Interviewer: The target is prefoldin subunit 2 from Blastocystis, with this sequence: MSGKGVTQELEEYQRDKSEYASVLKKISDLELSVAENKDVIETLTGMEASRRCYRVVDSILVERNVGEVKEALEVEKNNMMVLMGQLNTRSRELEKKITAFETKYGNPQTAEKA

The starting design is a 70-residue minibinder: SLPVEIKGPPVEVILTPLGGLEIVVSAEPSPIDDYFAMRAFEIWKELRSKGELTKEAFEKAVRELAKELN

Predicted starting complex, target first:
Amino acid sequence: MSGKGVTQELEEYQRDKSEYASVLKKISDLELSVAENKDVIETLTGMEASRRCYRVVDSILVERNVGEVKEALEVEKNNMMVLMGQLNTRSRELEKKITAFETKYGNPQTAEKA
Amino acid sequence: SLPVEIKGPPVEVILTPLGGLEIVVSAEPSPIDDYFAMRAFEIWKELRSKGELTKEAFEKAVRELAKELN
């Protein structure tokens, strides 16, 4: 703080607000993707695990089965959930920085109208 | 996922959230199911190469394919 000018703090605030919006968008998109994976996994759970599937791997179509596809989708879902946790942590960090700036200087957009 | 009927039990076509393709076919060998899977894969490749691979575009093209094969 003591080594920063107000102009530098405002630029950082603007970047933080932009990143915050981007992070919230990513979280929302991941929530939808996780919900889609859950729906597909439930559909596959109603099928025999040995039922034939084709899956694209490294730009070629390979034969798999429902059990293998279901397991792959579970891993994908879990990876998305881990990323969501990381993004939630980042969003809380950004929220604190944004709130601290606004408490100290007021919201630049609303200050202009007052 | 997209259930597709092509002269037999439904085929389940799945475009995953990360843009992967899975196609659930009949347990027994089926030339029509295998041909459908090959054609759907070609659609997937074409849309991906153009940067146009969206769920909406892919499912629309797959439905048109299913109409051609019925």

How does it sit on the target?

Designer: All structures and outcomes here come from computation, with nothing measured experimentally. The binder's third strand pairs with a target strand, its L21, I23 and V25 making backbone hydrogen bonds with target V56, Y54 and R52. From the binder's first helix, D34 forms a salt bridge with target R52, while A37, F41 and W44 cover a patch around target Y54 and V56. The second strand and the following loop lie against the target's helical surface.

Interviewer: Each step mutates the best design so far, the parent sequence. What does L21→V + E28→I do?

Designer: Binder L21 rests against target V56, and loop residue E28 has a backbone-mediated hydrogen bond to target R52. Computed binding goes down sharply. No reliable bound arrangement emerges, and either mutation could be responsible.

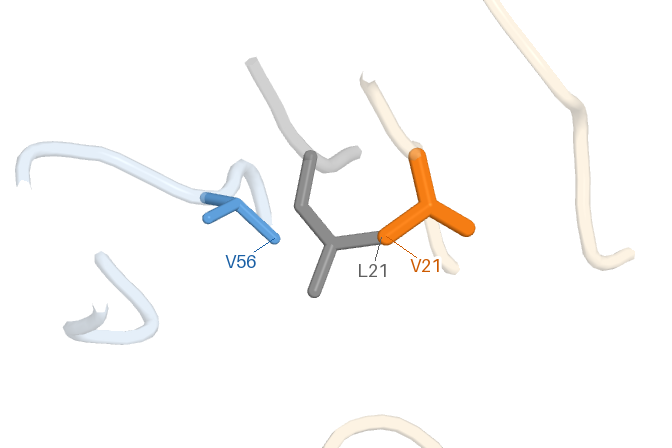
L21→V beside target V56, with the old side chain gray, the new one orange and target residues blue. Only one of the repeated predictions is pictured each time, with dashes for its possible hydrogen bonds; a bond that most other predictions lack is treated as absent in the text.

Interviewer: And L21→A + E22→D?

Designer: Next to L21, binder E22 forms a salt bridge with target R55 and contacts target V69. The pair ranks far lower. The binder cannot be placed with confidence, perhaps because both shorter side chains lose their reach.

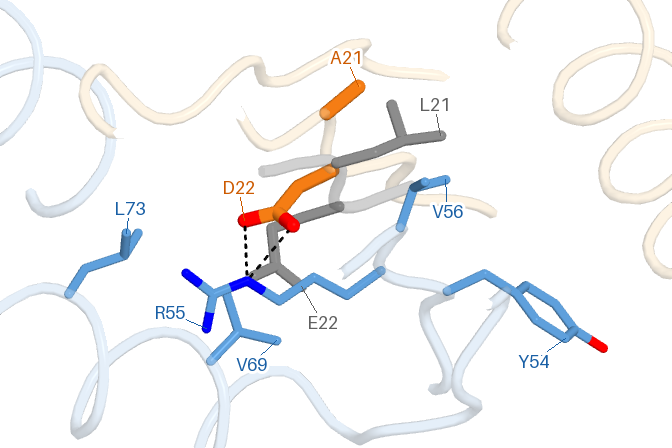
L21→A + E22→D with target Y54, R55, V56, V69 and L73.

Interviewer: What about M38→F?

Designer: M38, in the binder's first helix, only grazes target L61. Predicted affinity is essentially unchanged, and the parent sequence stays. Phenylalanine makes the same marginal contact, so its ring probably buries little extra surface.

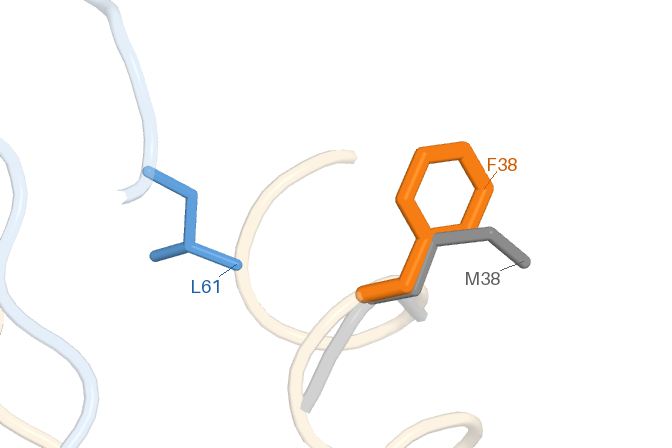
M38→F near target L61.

Interviewer: How does S26→Y + D34→Q fare?

Designer: Binder S26 ends the third strand and hydrogen-bonds to target R52. D34 pairs with that arginine and also bonds to target Y54. This is a much poorer predicted binder, with no dependable pose. Crowding, the lost charge or both could explain it.

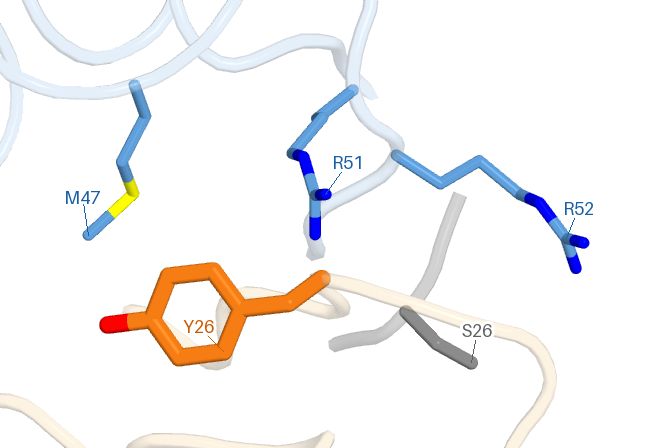
S26→Y with target M47, R51 and R52.

Interviewer: What happens with E12→Y?

Designer: E12, on the binder's second strand, lies against target M47. The variant ranks about level and is not kept. Tyrosine reaches target T43 as well as M47, but the wider contact brings no evident gain.

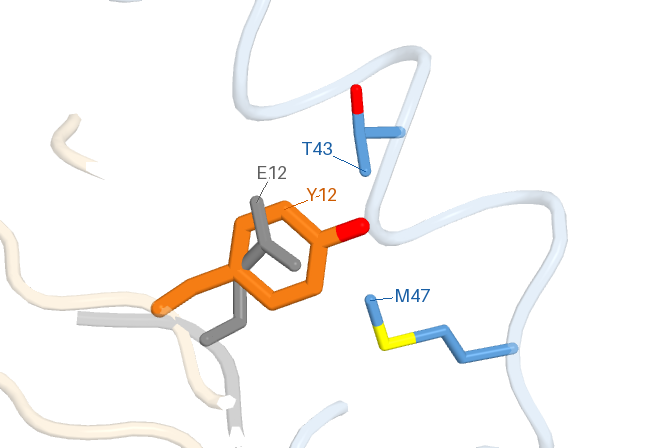
E12→Y beside target T43 and M47.

Interviewer: And E12→V?

Designer: Replacing that same glutamate beside target M47, valine ranks lower. It still touches the methionine, so the contacts do not explain the drop.

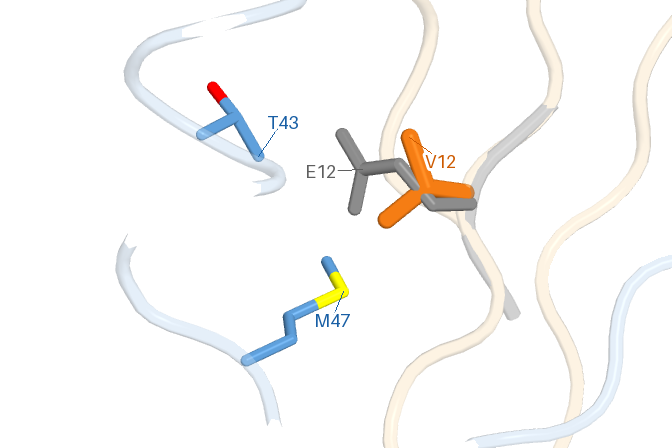
E12→V beside target T43 and M47.

Interviewer: What about E12→P?

Designer: Again the starting contact is target M47. Predicted affinity decreases steeply, and the binding mode becomes uncertain. Proline lacks an amide hydrogen and restricts the backbone, so it may distort the binder's strand.

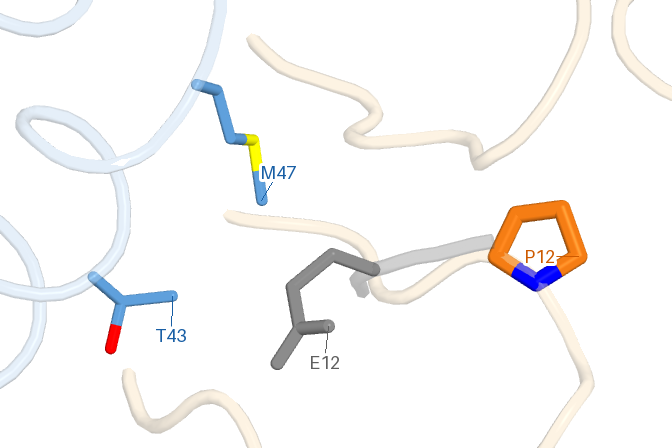
E12→P overlaid on the earlier design's pose, with target T43 and M47.

Interviewer: What comes of L21→R + R48→F?

Designer: Binder L21 sits against target V56, while R48 in the first helix brushes target S59. The variant ranks far worse and has no convincing placement. A charge may be unwelcome beside the nonpolar valine, though this step cannot separate the mutations.

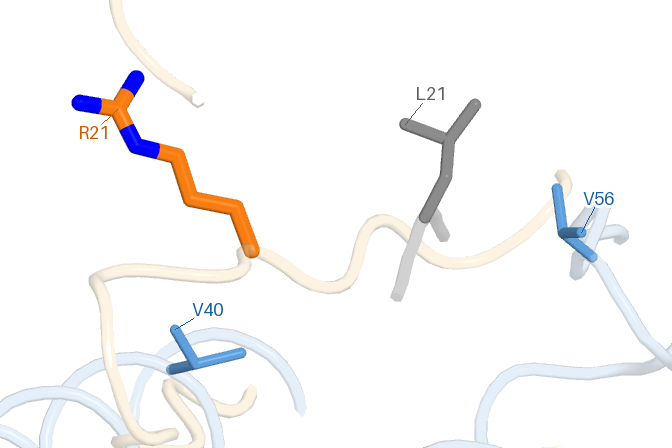
L21→R overlaid on the earlier design's pose, with target V40 and V56.

Interviewer: And P17→K + S30→N?

Designer: Both are in binder loops. P17 contacts target S33, N37 and M80, and S30 skims target R52. Computed binding goes up greatly, and this becomes the parent sequence. K17 makes a backbone-mediated hydrogen bond to target E36, which binder T16 now also touches and bonds to. Binder I14 shifts from target V40 to T43, while N30 stays peripheral. Removing proline may let the loop settle around that glutamate, but neither mutation is tested alone.

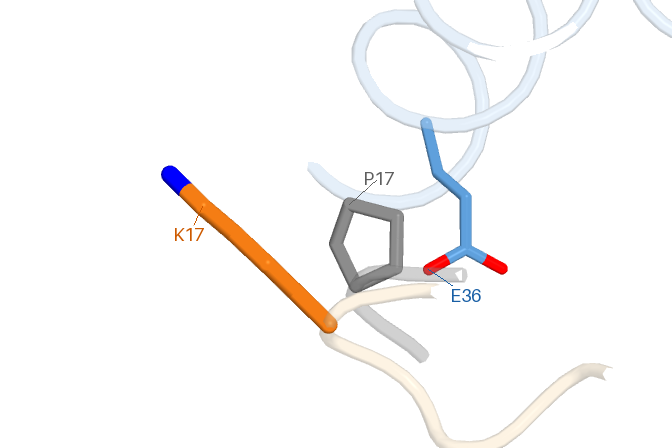
P17→K near target E36, with the old binder overlaid on the new pose.

Interviewer: From that parent sequence, what does V24→T + N30→D do?

Designer: V24, on the binder's pairing strand, nestles among target M47, R51, C53 and V66, whereas N30 hardly meets target R52. The design ranks much lower. The pose shifts, T24 has no persistent target contact, and D30 remains marginal. A hydroxyl may suit that largely nonpolar pocket poorly, though the added charge could also matter.

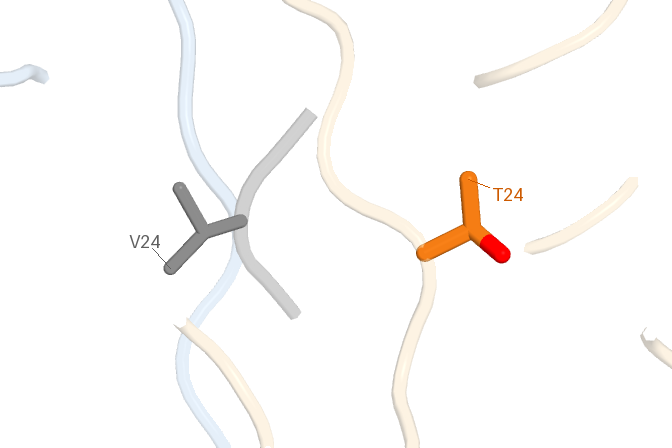
V24→T, with the old binder overlaid on the new pose and no target residue drawn.

Interviewer: How about L21→V + I23→V?

Designer: These binder residues pair through their backbones with target V56 and Y54. Predicted affinity decreases substantially. V23 keeps its bond, but V21 loses the one to target V56 and sits only loosely there. That suggests leucine helps secure this end of the strand, without clearing the other mutation.

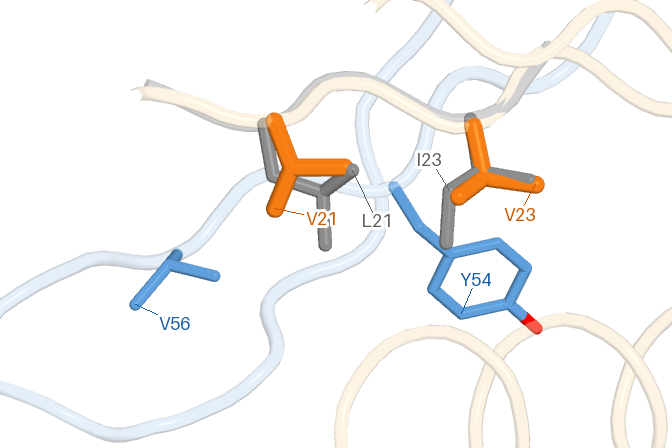
L21→V + I23→V with target Y54 and V56.

Interviewer: What does V25→Q do?

Designer: Binder V25 lies against target R52 and Y54, with backbone hydrogen bonds to R51 and R52. Computed binding goes down. Glutamine keeps those bonds and adds another to target R52, but loses the close side-chain fit against it. The polar gain apparently fails to repay that loss.

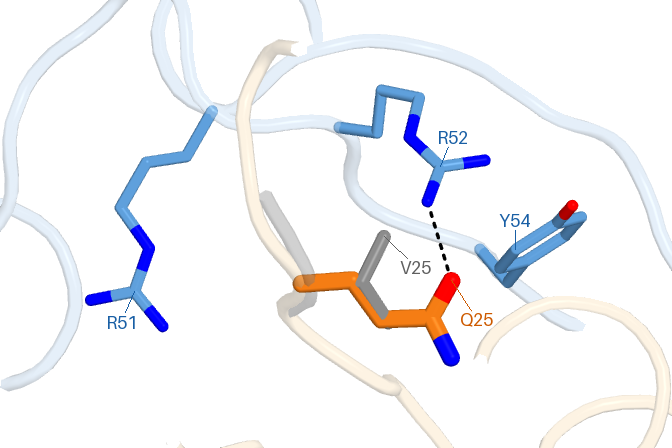
V25→Q with target R51, R52 and Y54.

Interviewer: And S26→W?

Designer: In this parent sequence, binder S26 extends the backbone pairing at target R52. The variant is a far poorer predicted binder, with no trustworthy pose. The site probably lacks room for a large ring, which also fits the earlier step containing tyrosine here.

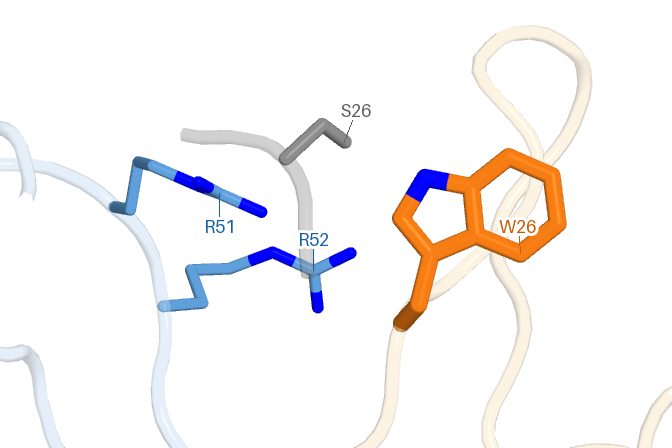
S26→W overlaid on the earlier design's pose, with target R51 and R52.

Interviewer: What happens with E28→Q?

Designer: E28 links the binder's loop to target R52 by a hydrogen bond. The mutation ranks far worse. Glutamine holds no lasting contact with the target. Since the two side chains are similar in size, the negative charge probably matters near this arginine.

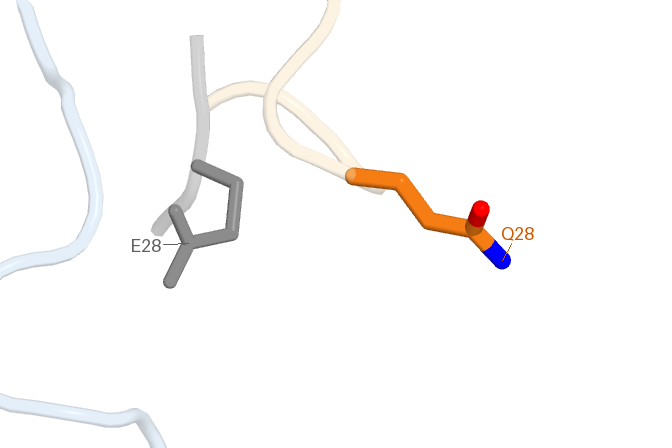
E28→Q, with the old binder overlaid on the new pose and no target residue drawn.

Interviewer: How does V24→T + A37→V compare?

Designer: Binder V24 occupies the pocket by target M47 and C53, and helix residue A37 faces target Y54. Predicted affinity decreases. Both replacements keep those neighbours, and threonine adds a hydrogen bond to target R51. However, binder S26 loses its backbone pairing with target R52, and binder D34 its bond to target Y54. Either polarity in the pocket or bulk under the helix might disturb the fit.

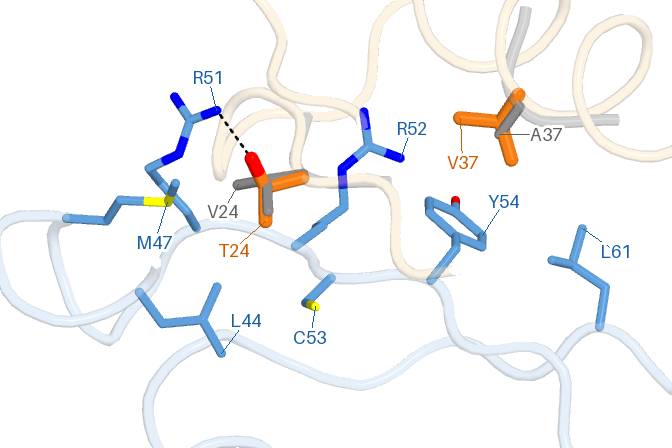
V24→T + A37→V among target M47, R51, C53, Y54 and their neighbours.

Interviewer: And E22→D + A37→S?

Designer: Binder E22 touches target C53 and forms its salt bridge with R55, while A37 meets target Y54. Computed binding goes down markedly, leaving no well-defined complex. Aspartate may be too short, or serine too polar against the ring.

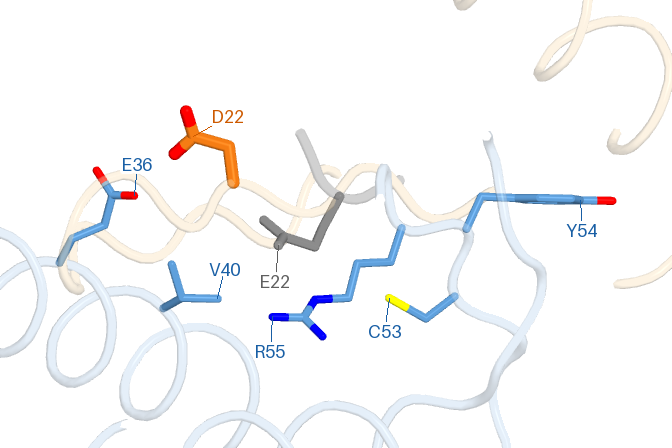
E22→D overlaid on the earlier design's pose, with target E36, V40, C53, Y54 and R55.

Interviewer: What about E22→F?

Designer: This replaces the same glutamate, beside target C53 and R55. The design ranks higher and becomes the parent sequence. Phenylalanine keeps both neighbours and reaches target V40, V69 and L73. Covering that hydrophobic patch probably outweighs the lost salt bridge. Elsewhere, binder D33 gains a salt bridge with target R52, although binder D34 comes near the like-charged target E63.

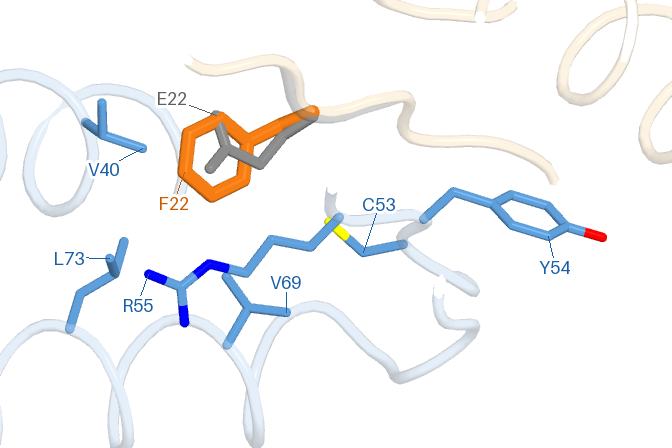
E22→F among target V40, C53, Y54, R55, V69 and L73.

Interviewer: What does P29→D do?

Designer: P29, in a binder loop, makes only glancing contact with target R52. Computed binding holds roughly steady, and the mutation is not carried forward. The aspartate lies near negatively charged target E63, and binder D33 loses its salt bridge, with little apparent net cost.

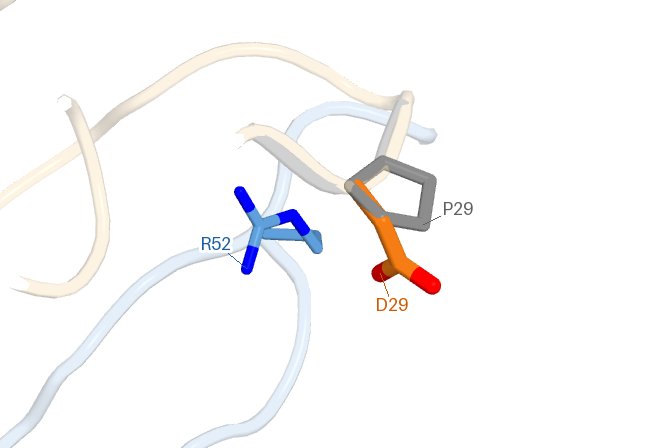
P29→D near target R52.

Interviewer: And V25→Y?

Designer: Binder V25 still sits against target R52 and Y54. With tyrosine, the design ranks far lower. The local contacts survive, but binder P10 and V24 lose hydrogen bonds to target R51, and binder I14 leaves target T43. The larger side chain may push neighbouring parts of the interface apart. Together with glutamine, it suggests a site suited to something compact.

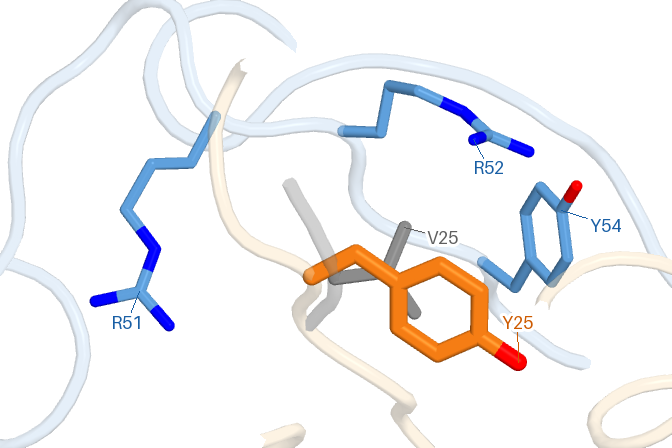
V25→Y with target R51, R52 and Y54.

Interviewer: Which design is best overall?

Designer: The one carrying P17→K + E22→F + S30→N. It ranks far better than the start, and its interface is predicted with confidence. Its sequence is: SLPVEIKGPPVEVILTKLGGLFIVVSAEPNPIDDYFAMRAFEIWKELRSKGELTKEAFEKAVRELAKELN

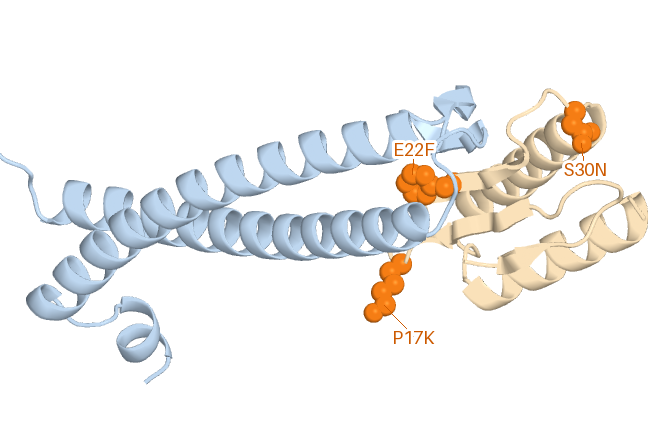
The whole final complex, with the target pale blue, the binder pale orange and the side chains changed by P17→K + E22→F + S30→N as orange spheres.

Interviewer: So what does this target want from a binder?

Designer: The predictions favor a strand, binder positions 21 to 26, paired with target R52 to V56. Along it they prefer leucine at 21, valines at 24 and 25, and a small serine at 26, though the evidence at 21 and 24 comes only from combined mutations. Position 22 is where bulk pays, with phenylalanine reaching the patch at target V40, V69 and L73.

Around that strand, they favor acidic binder residues near target R52, most clearly E28, and hydrogen bonds from binder positions 16 to 18 to target E36. The binder's nonpolar helix face of A37, F41 and W44 covers target Y54, V56 and L61, although its two aromatics are never varied.

They disfavor proline or valine at binder position 12, large rings at 25 or 26, and glutamine at 25 or 28. Every combination that shortens 21 or 22, or puts threonine at 24, also ranks lower. An extra hydrogen bond or contact does not by itself raise predicted affinity, so judge each new side chain by what it displaces as well as what it adds.